A proline in a glycine-rich loop stands out on this target, a peptidyl-prolyl cis-trans isomerase, offering its rigid, nonpolar ring to an approaching helix. Nearby, β-strands present a mix of charged and hydrophobic side chains. The binder is a 64-residue helical minibinder. All structures and outcomes here are computer predictions, not measurements.

Target sequence: MFRKLMIVAAVLSLAACSRGAPVQPGPDSKDAQGPVAGDQSKASAAFMAKNAKEPGVVTLPDGLQYKIVSSGPATGNKPHINDEVKVNYEGKLVDGTVFDSSYERGQPAAMPLKGLVKAWQEALQKMRPGDVWMLYVPPELGYGAEGQGPIPPGSALIFKIELIDFLPGPGSVEQG

Starting binder: SDEEIYEKLKKKVKKVFKKAKSKEEIYELAQNLFYELSKNGKRDYRLYSLLWDVLKEVRKEILQ

Backbone model:
């Protein structure tokens, strides 16, 4: 424990010298636009019901919907819940408002999968590096009844996600 | 300056990971580094990307 803590502190000491303007993947902070619209639950349910009928859309038992945009190599491993993932993504509200985009930042996001919204945790464990999916996320698998930042309460979310790579985390089974 | 940060990170990570006694310990150390970067409630995507590249390279050198 103490050895691991000292190691992390030493690395973070070096990292503190390179301060940037960090942004969490997905919606993370309030913006200058201020409060967003009220509860979107009815609009979200209508969107999800209509979208479930669109060609190529798959609905999972928990209500997550996805559509494969393109596939990387059919061989290769999938991430596990304790892995770190590297992704490009764009997140939109059902009205088309973009609330976050790695493409606009010019930098992929790299983060522990376990810290992401449930929809991402579920979808990325079904993807392989090189895959590009659309995700259609009901509120309960996203930011729920509270919303977050520019995301109103009860919002369904639309994500385009490209899984670039992943690194094994603790408890991962080596594939070999 | 990214190259300077990368090389300093790589040097420190290599020294630490060479002392690890298992693959699992290396994975735990890597995860702890990622979590510590987010401790201030902010995420530095540039620093995460550099750490990612370092970890991928060092793991390849040590675990191969």
């Amino acid at each position: 424990m103490f050895r691991k803590l000292m190691i992390v502190a030493a690395v973070l000491s070096l990292a503190a010298c390179s301060r940037g303007a960090p942004v969490q993947p997905g919606p993370d902070s309030k913006d200058a636009q201020g409060p967003v619209a009220g509860d979107q639950s009815k609009a979200s349910a209508a969107f999800m019901a209509k979208n479930a009928k669109e060609p190529g859309v798959v609905t999972l038992p928990d209500g997550l919907q996805y559509k494969i945009v393109s596939s990387g190599p059919a061989t290769g491993n999938k991430p596990h819940i304790n892995d770190e993932v590297k992704v490009n993504y764009e997140g939109k509200l059902v009205d088309g408002t973009v609330f976050d985009s790695s493409y606009e930042r010019g930098q992929p996001a790299a983060m522990p999968l376990k810290g992401l919204v449930k929809a991402w945790q579920e979808a990325l464990q079904k993807m392989r590096p090189g895959d590009v999916w659309m995700l259609y996320v009901p509120p309960e698998l996203g930011y729920g009844a509270e919303g977050q930042g520019p995301i109103p309460p009860g919002s369904a979310l639309i994500f385009k996600i490209e899984l670039i790579d992943f690194l094994p985390g603790p408890g991962s089974v080596e594939q070999g | 300056s990214d190259e300077e940060i990368y090389e300093k990170l790589k040097k420190k990570v290599k020294k630490v990971f060479k002392k690890a006694k298992s693959k699992e310990e290396i994975y735990e150390l890597a995860q702890n580094l990622f979590y510590e970067l987010s401790k201030n409630g902010k995420r530095d995507y540039r620093l995460y990307s550099l750490l990612w590249d370092v970890l991928k390279e060092v793991r390849k050198e040590i675990l191969q």

The binder's second helix lies against that proline, target Pro170, while its third helix crosses the strands around target Lys86, Ala110 and Leu167. Each candidate makes one mutation in the working design, the best binder so far.

## Candidate 1: Lys23→Tyr

Lys23→Tyr, in the binder's second helix, is predicted to be severely damaging. The lysine has no lasting contact with the target, yet with tyrosine the binder can no longer be placed reliably. The contacts do not explain this, and the starting design stays.

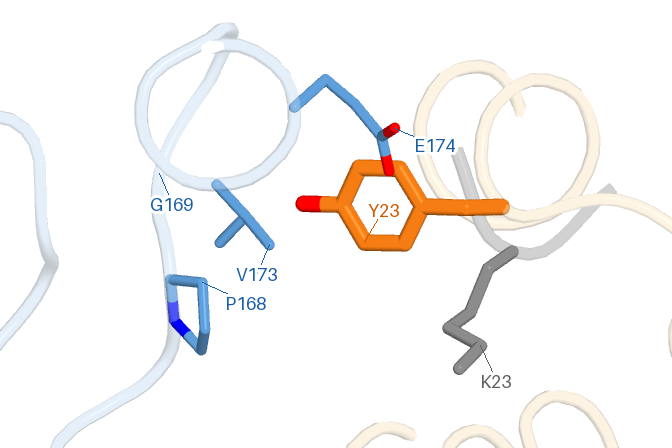
Lys23→Tyr, with the old side chain gray, the new one orange, and target Pro168, Gly169, Val173 and Glu174 blue. In every panel, a dashed line is a polar contact in that particular model; the description keeps to bonds found in a majority of the models.

## Candidate 2: Tyr48→Lys

In the third helix, Tyr48→Lys is predicted to be advantageous. Both side chains only graze target Ala110, so no new contact accounts for the gain. Possibly a bulky, rigid ring fits this spot less easily than a flexible chain. Lys48 enters the working design.

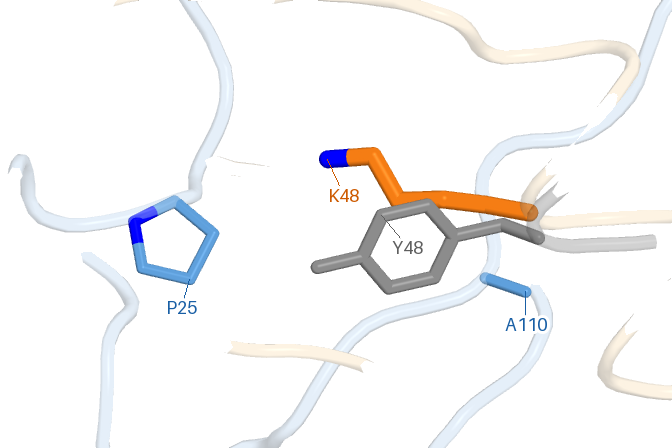
Tyr48→Lys, with target Pro25 and Ala110.

## Candidate 3: Arg59→Tyr

Arg59→Tyr, late in the third helix, is predicted to be advantageous. The arginine forms a salt bridge with target Glu84 and a hydrogen bond to the backbone of target Pro168. The binder shifts, and tyrosine instead rests against target Leu167 and Pro168. Aromatic rings pair well with proline and leucine, which may outweigh polar bonds that must compete with water. Tyr59 is carried forward.

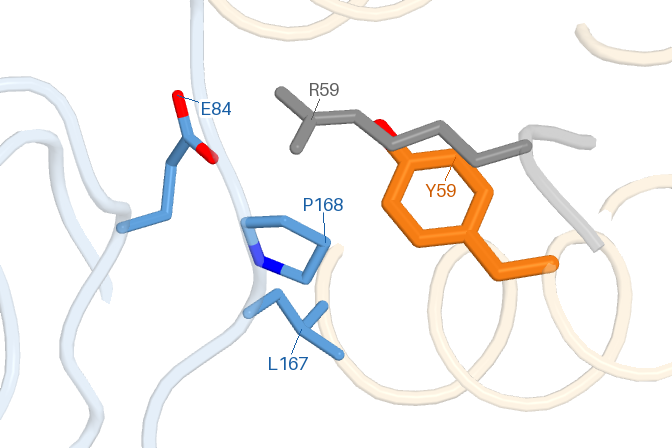
Arg59→Tyr, with target Glu84, Leu167 and Pro168.

## Candidate 4: Ala30→Gly

Ala30→Gly is predicted to be tolerated, with little net change. Neither residue at this second-helix position holds a target contact. As the binder moves, its Gln31 gains a hydrogen bond to target Glu84, and its Ser49 switches partners from target Lys86 to Gln107. Ala30 stays.

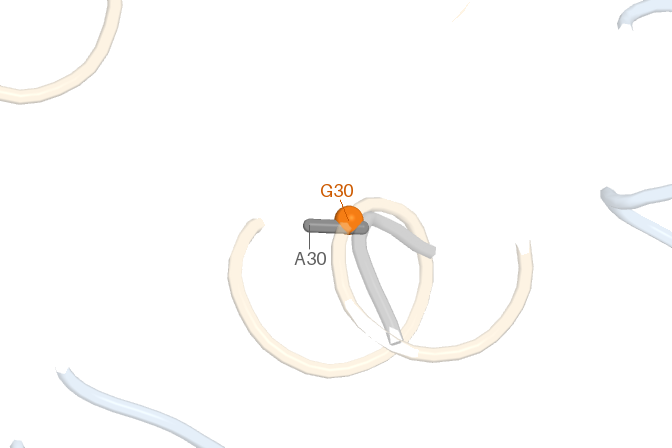
Ala30→Gly, with the old binder laid onto the new pose and no target residue close enough to draw.

## Candidate 5: Glu24→Lys

The charge reversal Glu24→Lys is predicted to be damaging. From the second helix, glutamate leans on target Pro170 and hydrogen-bonds to the backbone of target Gly171. Lysine gives up both and touches target Glu174 in a shifted pose. Losing that hold on the loop is the likely cost, so Glu24 is kept.

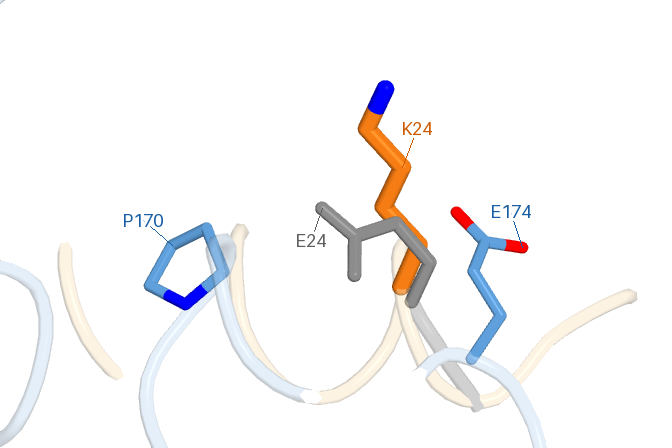
Glu24→Lys, overlaid in the new pose, with target Pro170 and Glu174.

## Candidate 6: Gln31→Val

Gln31→Val, in the second helix, is predicted to be tolerated. Valine keeps glutamine's contact with target Pro170 but cannot make its hydrogen bond to the backbone of target Asn82. The pose shifts, and binder Ser49 trades target Lys86 for Gln107. The bond to Asn82 appears dispensable, but with nothing gained, Gln31 remains.

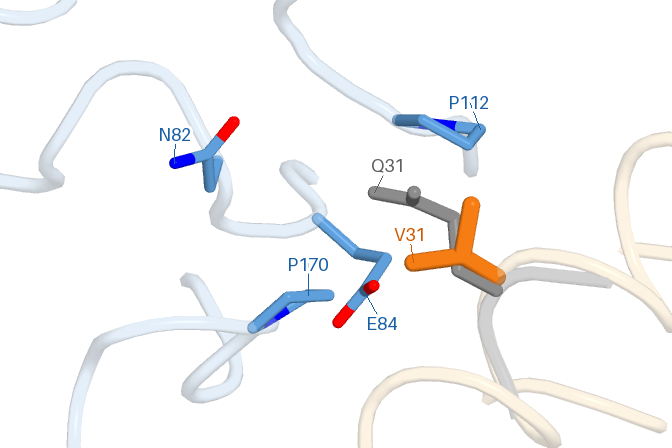
Gln31→Val, overlaid in the new pose, with target Asn82, Glu84, Pro112 and Pro170.

## Candidate 7: Lys23→Arg

The conservative mutation Lys23→Arg is predicted to be neutral. Where lysine has no steady partner, arginine reaches target Val173, and the repositioned binder's Gln31 bonds to target Glu84. Set beside the tyrosine result, this suggests that a flexible, positive side chain suits the position. The working design keeps Lys23.

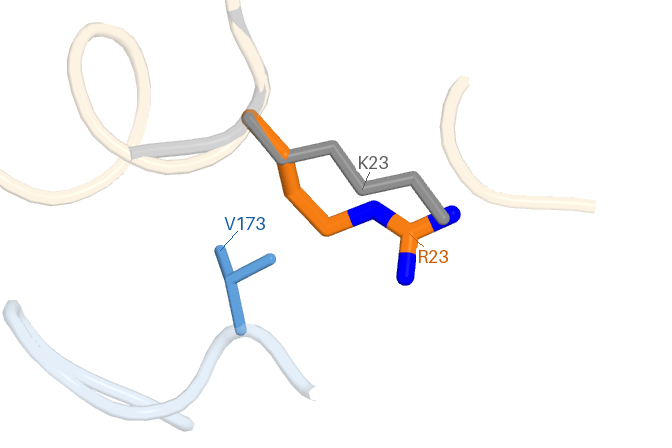
Lys23→Arg, overlaid in the new pose, with target Val173.

## Candidate 8: Ser49→Tyr

Ser49→Tyr, in the third helix, is predicted to be highly damaging. Serine hydrogen-bonds to target Lys86, whereas tyrosine presses against target Lys86 and Gln107 and bonds to the backbone of Pro108. The binder shifts, and its Phe34 leaves target Ala110 and Pro112 for Leu167. The large ring probably wins local contacts by unseating useful packing elsewhere. Ser49 stays.

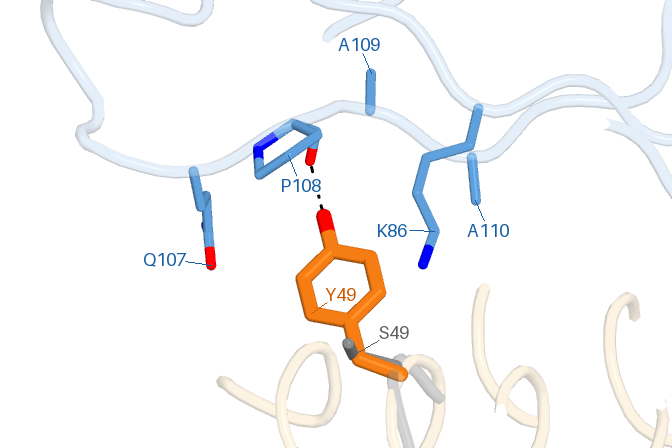
Ser49→Tyr, overlaid in the new pose, with target Lys86, Gln107, Pro108, Ala109 and Ala110.

## Candidate 9: Tyr59→Leu

Tyr59→Leu is predicted to be severely damaging. Tyrosine covers target Leu167 and Pro168, while the leucine variant finds no dependable pose from which to read contacts. Leucine is hydrophobic but shorter and not flat, so hydrophobicity alone seems insufficient here. Tyr59 is retained.

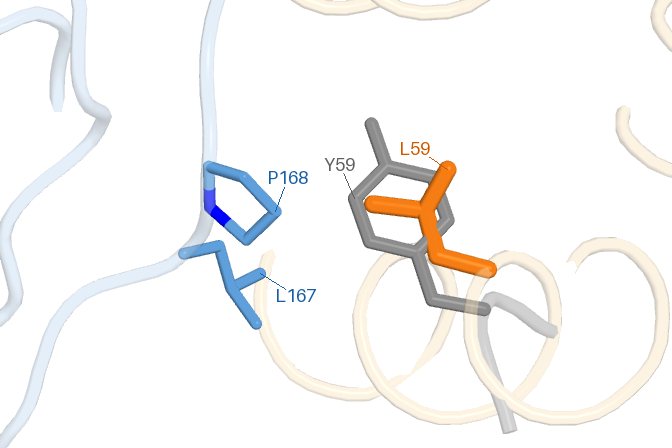
Tyr59→Leu, laid onto the earlier pose, with target Leu167 and Pro168.

## Candidate 10: Glu36→Gln

Removing a second-helix charge with Glu36→Gln is predicted to be tolerated. Neither side chain engages the target consistently. A shift lets binder Arg43 hydrogen-bond to the backbone of target Pro27, without evident benefit, and the working design is unchanged.

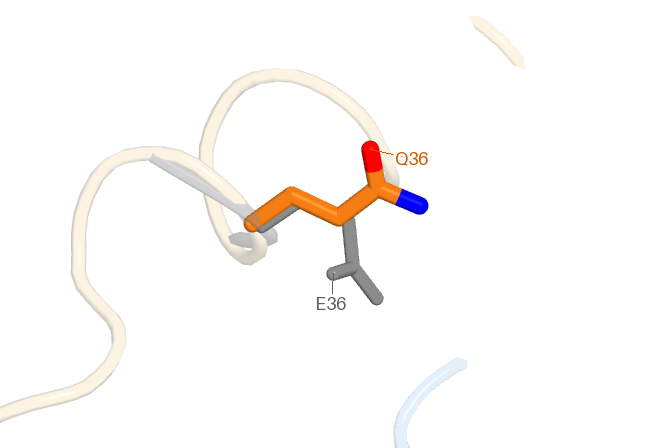
Glu36→Gln, overlaid in the new pose, with no target residue near enough to show.

## Candidate 11: Tyr59→Val

Tyr59→Val is predicted to be highly damaging. With the ring that lay on target Leu167 and Pro168 gone, the binder's placement becomes uncertain. Valine, like leucine, may be too short for a surface that both arginine and tyrosine can reach. The mutation is dropped.

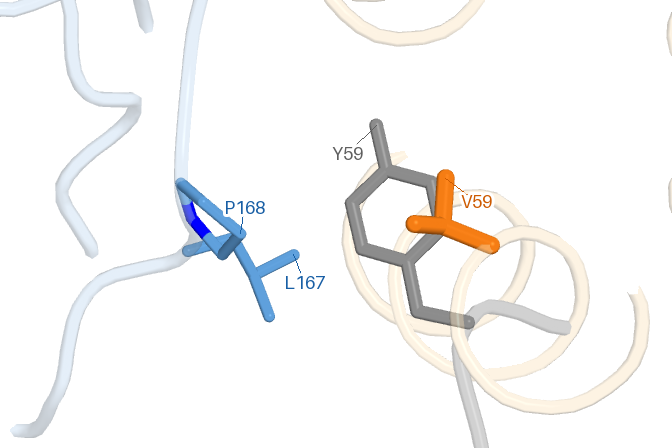
Tyr59→Val, laid onto the earlier pose, with target Leu167 and Pro168.

## Candidate 12: Lys48→Arg

Lys48→Arg is predicted to be tolerated, though no better. Lysine merely brushes target Ala110; arginine packs against it, bonds to its backbone and forms a salt bridge with target Glu84. In the shifted pose, however, binder Gln31 loses its bond to target Asn82, and binder Phe34 loses target Ala110 and Pro112. Gains and losses plausibly cancel, and Lys48 stays.

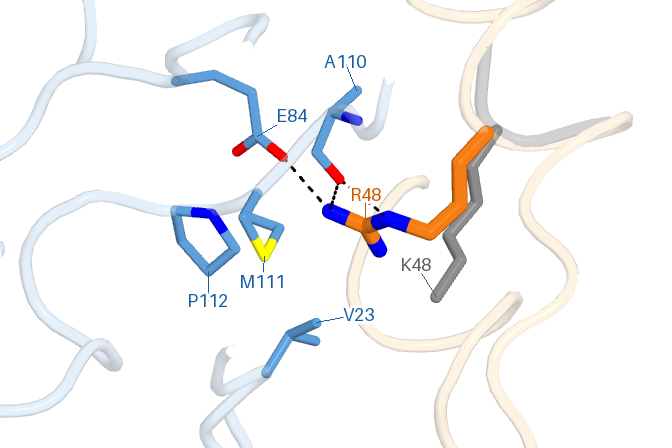
Lys48→Arg, overlaid in the new pose, with target Val23, Glu84, Ala110, Met111 and Pro112.

## Candidate 13: Lys48→Leu

For Lys48→Leu, the prediction is neutral. Leucine skims target Ala110 just as lysine does, and a shift brings binder Gln31 into a hydrogen bond with target Glu84. Since an uncharged residue serves about as well, the earlier gain here probably comes from removing tyrosine rather than adding charge. Lys48 remains.

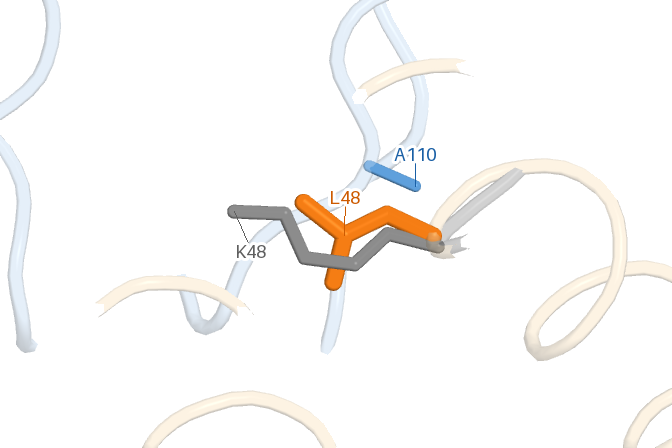
Lys48→Leu, overlaid in the new pose, with target Ala110.

## Candidate 14: Trp52→Phe

Midway along the third helix, Trp52→Phe is predicted to be advantageous. In the working design, tryptophan sits against target Lys86, Ala110, Asp165, Phe166 and Leu167. Phenylalanine keeps these partners and adds target Glu84 and Val85, which tryptophan also touches in the starting design. The smaller ring may settle more snugly onto the strands in the current pose. Phe52 joins the working design.

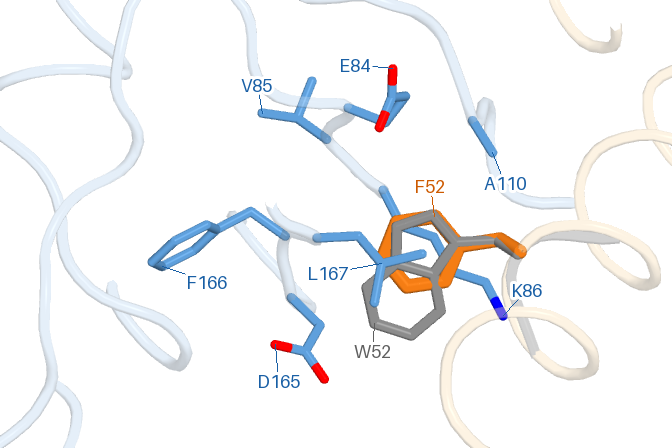
Trp52→Phe, with target Glu84, Val85, Lys86, Ala110, Asp165, Phe166 and Leu167.

## Candidate 15: Ser49→Asn

Ser49→Asn is predicted to be tolerated. Serine's hydrogen bond to target Lys86 gives way to bonds with the backbone of target Pro108 and Ala110, while some packing elsewhere is gained and some lost. A compact polar residue apparently fits where tyrosine does not. With no net advantage, Ser49 is kept.

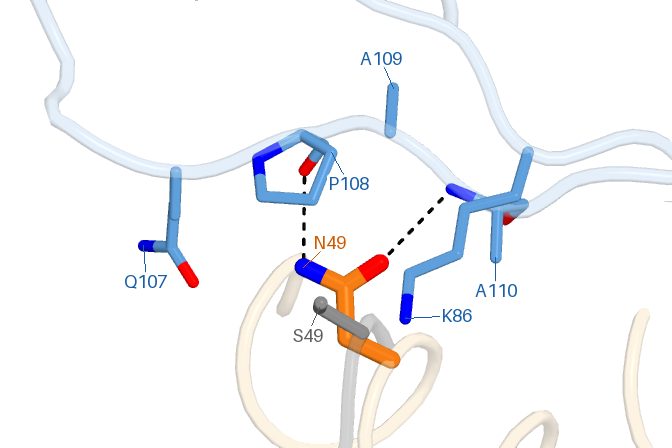
Ser49→Asn, with target Lys86, Gln107, Pro108, Ala109 and Ala110.

## Candidate 16: Leu47→Gln

Leu47→Gln, in the third helix, is predicted to be neutral. Neither residue keeps a contact with the target, which may be why polarity matters little here. Binder Tyr45 picks up target Gln107, but the mutation is not adopted.

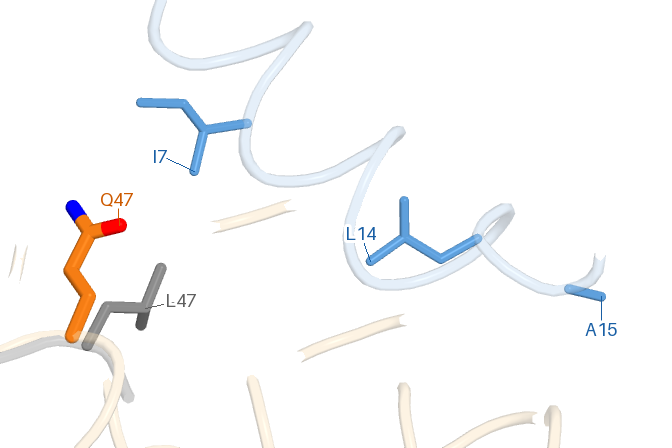
Leu47→Gln, with target Ile7, Leu14 and Ala15.

## What this target wants

The best design combines Tyr48→Lys, Arg59→Tyr and Trp52→Phe. It is predicted to bind far better than the start, through a confidently modelled interface.

Final binder: SDEEIYEKLKKKVKKVFKKAKSKEEIYELAQNLFYELSKNGKRDYRLKSLLFDVLKEVYKEILQ

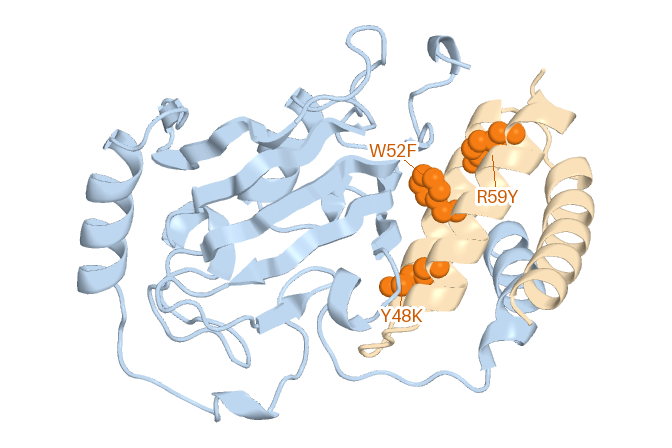
The final complex, with the target pale blue, the binder pale orange and the mutated side chains as orange spheres.

On the binder's third helix, the predictions favor aromatic rings at two positions: phenylalanine over tryptophan at 52, seated on the target's strands, and tyrosine at 59, against target Leu167 and Pro168. Between them, binder Asp53 and Lys56 form salt bridges with target Lys86 and Asp165, respectively. Position 49 does well with small, polar serine or asparagine, and position 48 with lysine, arginine or leucine.

On the second helix, they favor glutamate at 24, holding the loop at target Pro170 and Gly171, while 31 accepts glutamine or valine. Binder Tyr27 also lines that loop, and binder Phe34 and Tyr35 cover target Pro112, though no mutation tests these directly.

The predictions argue against tyrosine at binder positions 23, 48 and 49, lysine at 24, and leucine or valine at 59. They also suggest little reward for new contacts that come at the expense of existing packing.